A phenylalanine on a surface loop marks this site on the target, a type II toxin-antitoxin system HicA family toxin from Gammaproteobacteria. Prolines share its loop, and long, basic side chains lie on the neighboring strands.

Target sequence: MGFGRHRPLTYKEVTGVLRKLGFAFRNQEGSHEQWVNPGPPFRKVTVDKPKAPFHGDLIKWMSLQAGVTKKQFYKLLD

Starting nanobody (VHH): QVQLQESGGGLVQAGGSLRLSCAASGSTSSIDLMGWYRQAPGKEREFVAAIFTGGTILYRDSVKGRFTISRDNAKNTVYLQMNSLKPEDTAVYYCAAIGFRRGRWISYWGQGTQVTVSS

Predicted structure:
């Protein structure tokens, strides 16, 4: 559905996509989780768990950090 | 703006040890981590180990317990102590310095140093 295409995502949904992209949880600084793919190329995604469910702007930023488009990110949902 | 000088590669028998060094020069204040990647003939370059400025260390699973990364911040130098070397560790080892700039991770690479492990 149109609304479901860009709906807010849960923490489990976001981290599930990051795992499919080769990222793993490495450390946490306060509420900010650092998810790392050493590559090459090296990439790091910051996930702020308390801001879940994550809205479109946050998903766009996390997608950029992960090296994919927002559309690609949503395609990897289970 | 970052130059990397590797040293310490060579030929060693299986079970042996080598220590790699990588000195960074230039605009080093922008570097967030330094580490090692390797490339065997016919394969893609793969991650080996890295150390962040904050002290976090990452290893490839296959080298954990055998390789140790360390750094000397005064010299902007990282070391890779490679113990219990196996023939499958044979590769060109590249030093990398990686920094975050303008929303992107930028990697600087050394020229590589050959490590050959004979059985």
């Amino acid at each position: 559905m149109g609304f479901g295409r860009h709906r807010p995502l849960t923490y489990k949904e976001v981290t599930g996509v990051l795992r499919k992209l080769g990222f793993a949880f490495r450390n946490q600084e306060g509420s900010h989780e650092q998810w790392v793919n050493p590559g090459p190329p090296f990439r790091k995604v910051t996930v702020d768990k308390p801001k879940a469910p994550f809205h479109g702007d946050l998903i766009k930023w996390m997608s950029l950090q992960a090296g994919v488009t927002k559309k690609q990110f949503y395609k990897l949902l289970d | 703006q970052v130059q990397l000088q590797e040293s310490g590669g060579g030929l060693v028998q299986a079970g042996g040890s080598l220590r790699l060094s990588c000195a960074a020069s230039g605009s080093t204040s922008s570097i967030d981590l330094m580490g090692w990647y390797r490339q065997a003939p016919g394969k893609e370059r793969e991650f080996v180990a890295a150390i962040f400025t904050g002290g976090t260390i990452l290893y490839r699973d296959s080298v954990k317990g055998r390789f140790t990364i360390s750094r000397d911040n005064a010299k902007n130098t990282v070391y890779l102590q490679m113990n219990s070397l196996k023939p499958e560790d044979t590769a060109v080892y590249y030093c990398a310095a990686i920094g975050f700039r303008r929303g992107r991770w930028i990697s600087y690479w050394g020229q590589g140093t050959q490590v050959t492990v004979s059985s």

Residues are numbered sequentially along each chain, without an antibody numbering scheme. Nothing here is measured; all structures and binding effects are computed predictions.

Initially, binder L33, F52, I98 and W105 surround that phenylalanine, target F42. Binder L58 rests against target R26, while the framework meets target P38 and P40. Each variant is built from and compared with the reference, the best design so far.

## Variant 1

L58->F + W105->R is predicted to render the binder far less potent at binding. Originally, L58 in CDR2 touches target R26, and W105 in CDR3 touches target F42 and K44. The variant cannot be placed reliably, so its contacts offer no explanation.

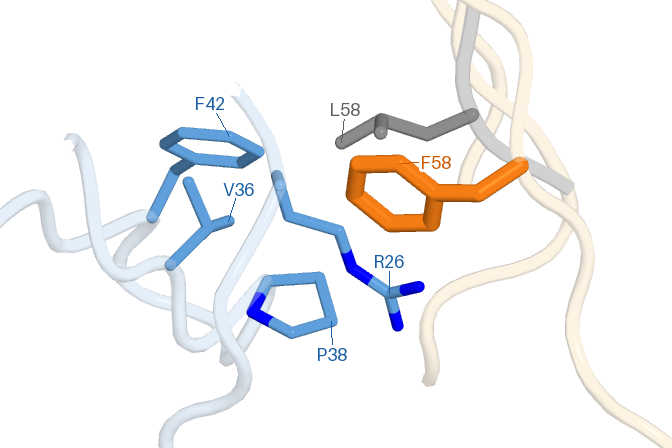
L58->F beside target R26, V36, P38 and F42, with the old side chain gray, the new orange and target residues blue. The close-ups each come from a single predicted structure, whose polar contacts are dashed; the discussion ignores those that don't recur across predictions.

## Variant 2

Taken together, L33->V + F52->Y appears to favor predicted binding. The smaller V33 in CDR1 still touches target F42, while Y52 in CDR2 reaches K44 as well as F42. Elsewhere, binder T56 gains a hydrogen bond to target N27, and binder F100 meets target W61 and L64. Both replacements enter the reference.

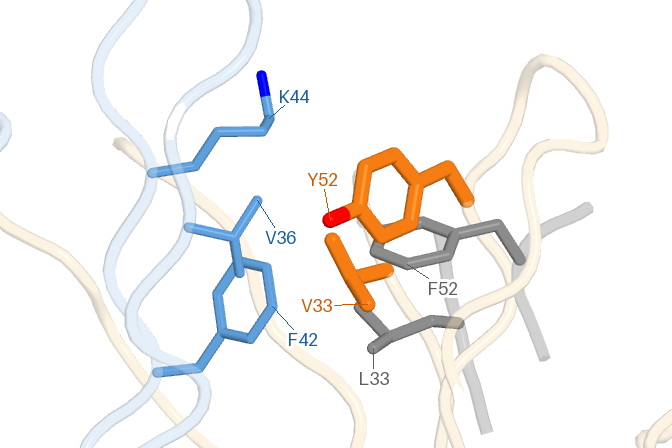
L33->V + F52->Y beside target V36, F42 and K44.

## Variant 3

The Y52->I + W105->Q variant is expected to associate less readily than the reference. I52 keeps target F42 but loses K44. The reference's W105 lies against target F42, R43 and K44 and hydrogen-bonds to the Q65 backbone; glutamine offers only a hydrogen bond to the F42 backbone. Lost aromatic surface is a plausible cause.

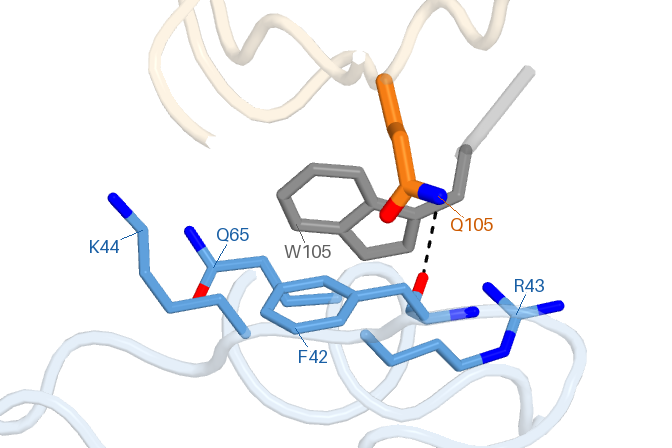
W105->Q beside target F42, R43, K44 and Q65.

## Variant 4

Calculations indicate that T56->Y + I98->F favors complex formation. In CDR2, Y56 trades threonine's hydrogen bond with target N27 for one with the R26 backbone, and lies against both residues. In CDR3, F98 retains isoleucine's contact with target F42, now between aromatic rings. Either could supply the gain, and both are carried forward.

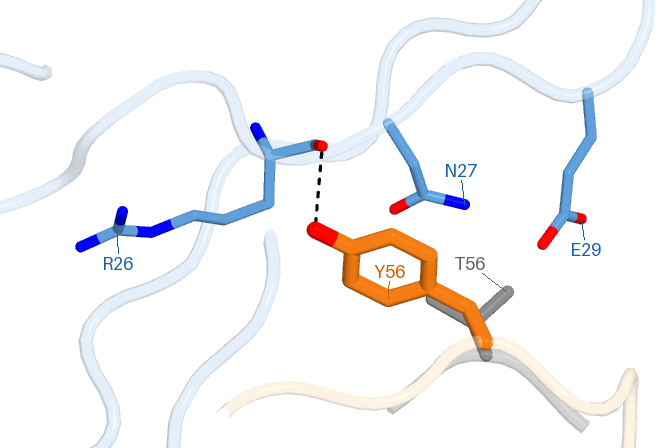
T56->Y beside target R26, N27 and E29.

## Variant 5

Y52->F leaves the binder's predicted hold tighter. Phenylalanine keeps target F42 and K44 and adds V36, suggesting that this largely nonpolar patch prefers a ring without a hydroxyl. This variant becomes the reference. Since it restores the starting residue, V33 may explain the gain in variant 2.

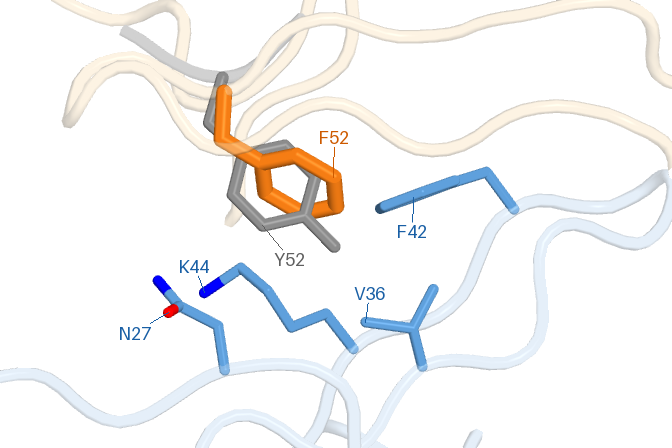
Y52->F beside target N27, V36, F42 and K44.

## Variant 6

F98->G + F100->Y renders the modelled binder much less potent at binding. Glycine, lacking a side chain, gives up target F42. In CDR3, Y100 retains target Q65 but exchanges the helical W61 and L64 for K44, hydrogen-bonding to its backbone. The new bond apparently cannot repay the lost hydrophobic packing.

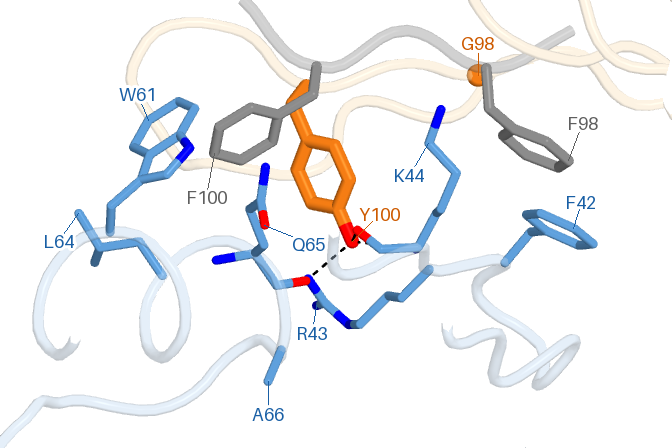
F98->G + F100->Y beside target F42, K44, W61, L64 and Q65.

## Variant 7

On its own, L58->E appears to disfavor predicted binding strongly. Leucine lies against target R26, so glutamate might seem a natural salt-bridge partner, yet no dependable complex emerges. Perhaps leucine uses the arginine's hydrocarbon stem, where a carboxylate would be costly to bury.

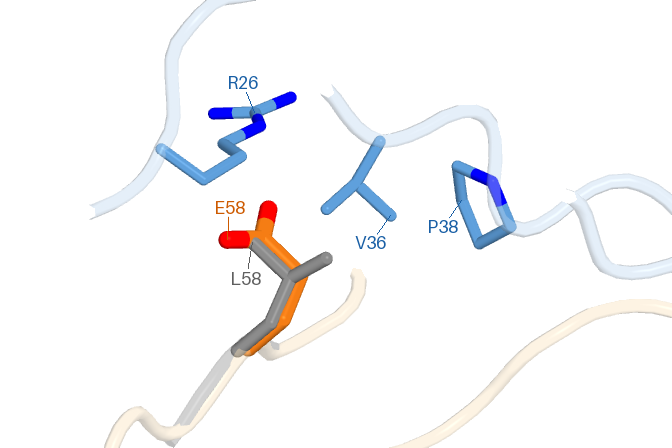
L58->E, overlaid on the reference pose, beside target R26, V36 and P38.

## Variant 8

The Y56->K + W105->D variant is predicted to associate far less readily. K56 keeps target N27 but loses both packing and hydrogen bonding with R26. D105 only grazes target F42, abandoning tryptophan's other partners, and binder F100 leaves target W61 and L64. A negative charge near target R43 and K44 seems a poor substitute for a broad ring.

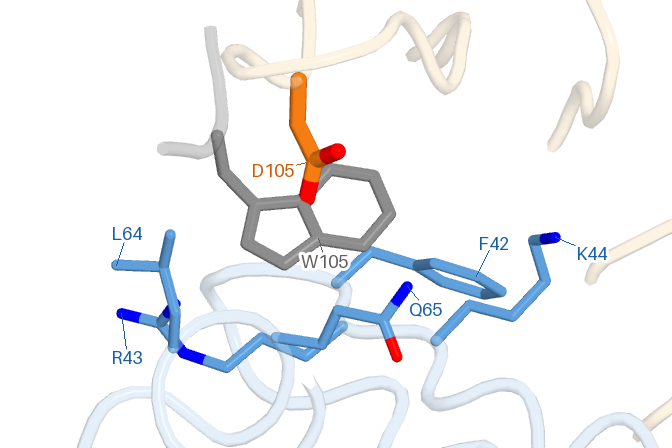
W105->D beside target F42, R43, K44, L64 and Q65.

## Variant 9

Calculations indicate that F52->L + L58->E strongly disfavors complex formation. The reference residues cover target V36, F42, K44 and R26, but the variant's placement is uncertain. Because L58->E alone is already damaging, little can be learned about L52.

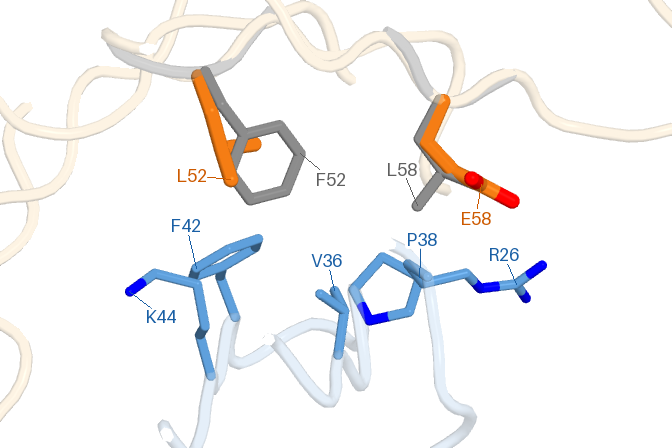
F52->L + L58->E, overlaid on the reference pose, beside target R26, V36, F42 and K44.

## Variant 10

F98->W + W105->Q leaves the computed hold much looser. W98 still touches target F42, but Q105 again substitutes a hydrogen bond to the F42 backbone for extensive packing. Binder F52 also loses target F42 and K44. A larger ring at 98 apparently cannot compensate for removing the one at 105.

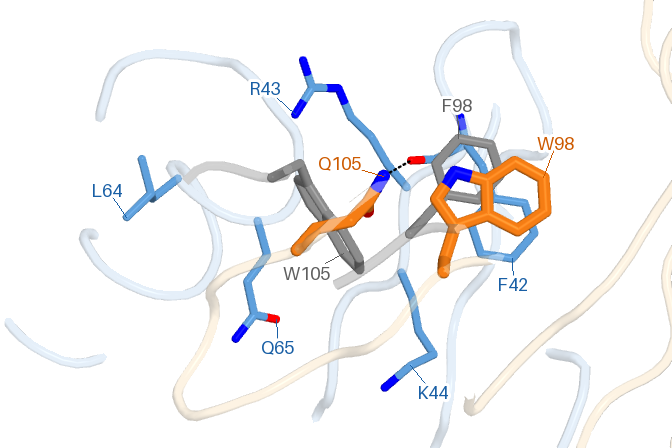
F98->W + W105->Q beside target F42, R43, K44 and Q65.

## Variant 11

V33->L + F98->Y is predicted to make the binder less potent at binding. Both positions still touch target F42, while binder F52 loses target V36 and binder R45 gains target P40. The added bulk may crowd the cluster around F42, although the contacts do not settle the cause.

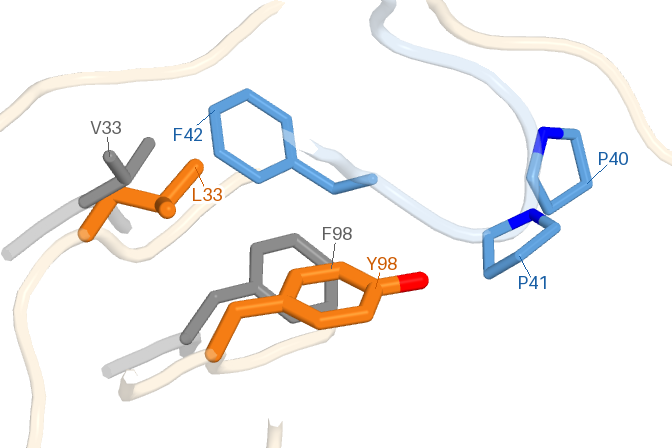
V33->L + F98->Y beside target P40, P41 and F42.

## Variant 12

Together, Y56->G + W105->L appears to disfavor modelled binding strongly. Glycine loses the hydrogen bond to target R26 and scarcely reaches that residue. Of tryptophan's target partners, leucine keeps only F42. Binder F52 also loses target F42 and K44, suggesting that these large rings help position their neighbors.

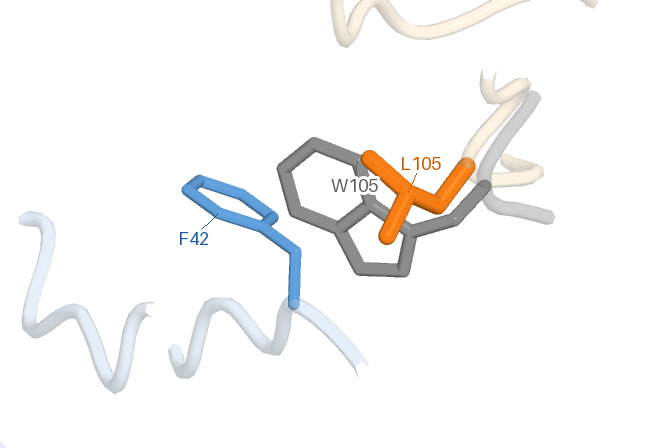
W105->L beside target F42, with the reference overlaid on the variant's pose.

## Variant 13

The F52->H + Y56->T variant is expected to associate less readily. The more polar histidine retains target K44 but loses V36 and F42. Threonine hydrogen-bonds to target N27 again, giving up R26. Both replacements reduce packing, so either may contribute.

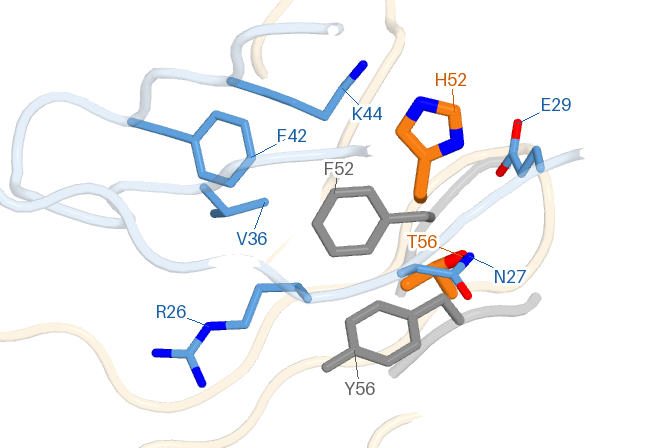
F52->H + Y56->T beside target R26, N27, V36, F42 and K44.

## Variant 14

By calculation, F52->H + L58->T greatly disfavors complex formation. H52 gains a hydrogen bond to target K44 but again loses V36 and F42, while the shorter T58 no longer holds target R26. Polar bonding seems insufficient to offset the missing nonpolar contact.

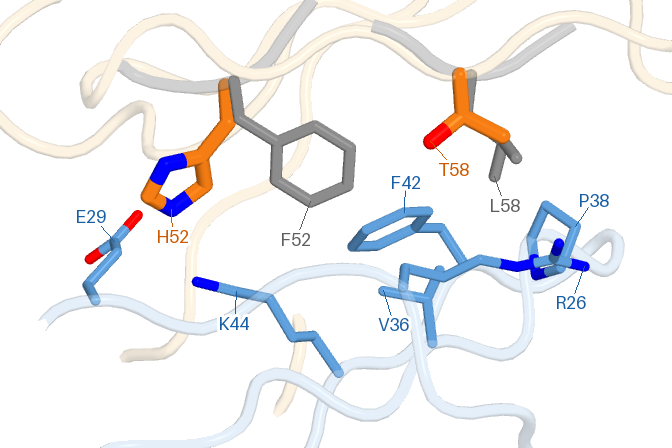
F52->H + L58->T beside target R26, V36, F42 and K44.

## Variant 15

L58->Y + F100->M leaves the predicted hold far looser. Y58 keeps target R26 and adds V36 and P38, whereas M100 retains target Q65 but loses W61 and L64. Binder W105 shifts its hydrogen bond from the target's Q65 backbone to that of K44. Lost helix contact may outweigh the additions, or tyrosine may itself fit poorly.

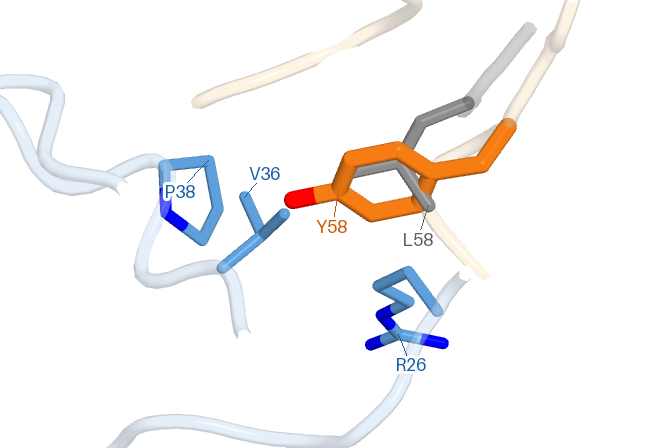
L58->Y beside target R26, V36 and P38.

## Variant 16

F52->H + Y56->I is predicted to render the binder far less potent at binding. Histidine again keeps only target K44. Isoleucine touches target N27 and Q34 but loses R26, and its side chain cannot hydrogen-bond. Hydrophobicity alone may be insufficient at 56, though its effect is not isolated.

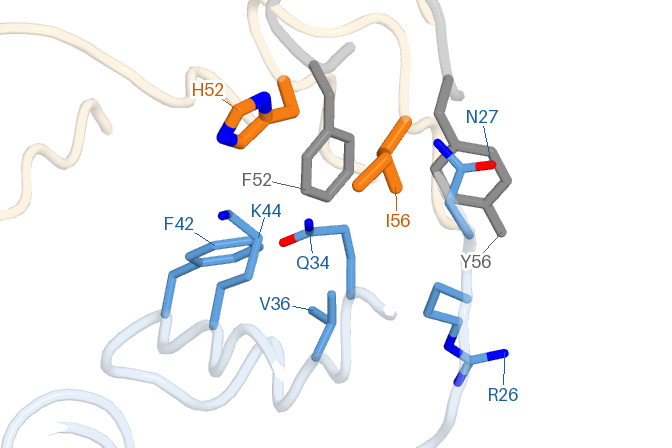
F52->H + Y56->I beside target R26, N27, Q34, V36, F42 and K44.

## What the target wants

The best design is variant 5, which carries L33->V + T56->Y + I98->F and is predicted to bind far better than the start.

Final sequence: QVQLQESGGGLVQAGGSLRLSCAASGSTSSIDVMGWYRQAPGKEREFVAAIFTGGYILYRDSVKGRFTISRDNAKNTVYLQMNSLKPEDTAVYYCAAFGFRRGRWISYWGQGTQVTVSS

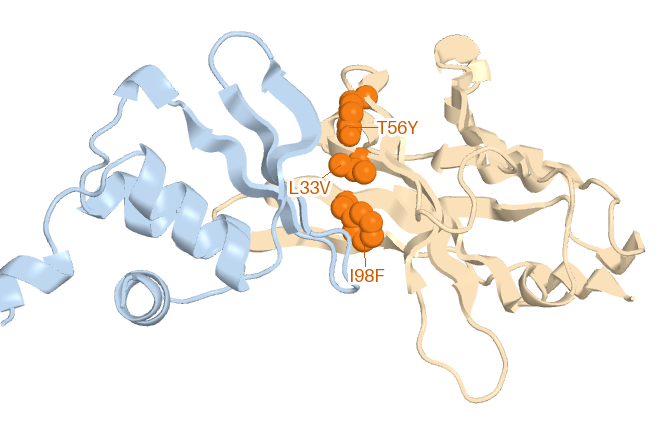
The whole final complex, with the target pale blue, the binder pale orange and side chains that differ from the start as orange spheres.

The predictions favor a nonpolar enclosure for target F42, built from a small binder V33 and aromatic F52, F98 and W105. On one flank, binder F100 covers target W61 and L64, while binder W105 hydrogen-bonds to the target's Q65 backbone. On the other, target R26 takes an aliphatic binder L58 and a Y56 that both packs and hydrogen-bonds. Framework Y37 and F47 support the target's proline-containing loop.

The predictions disfavor tyrosine at binder position 52 and glutamate at 58, each tested alone. Paired replacements also argue, less directly, against histidine at 52, against either removing or enlarging the F98 ring, and against replacing Y56, F100 or W105. Although the site is basic, the modelled preference is for well-fitted nonpolar and aromatic side chains over acidic ones.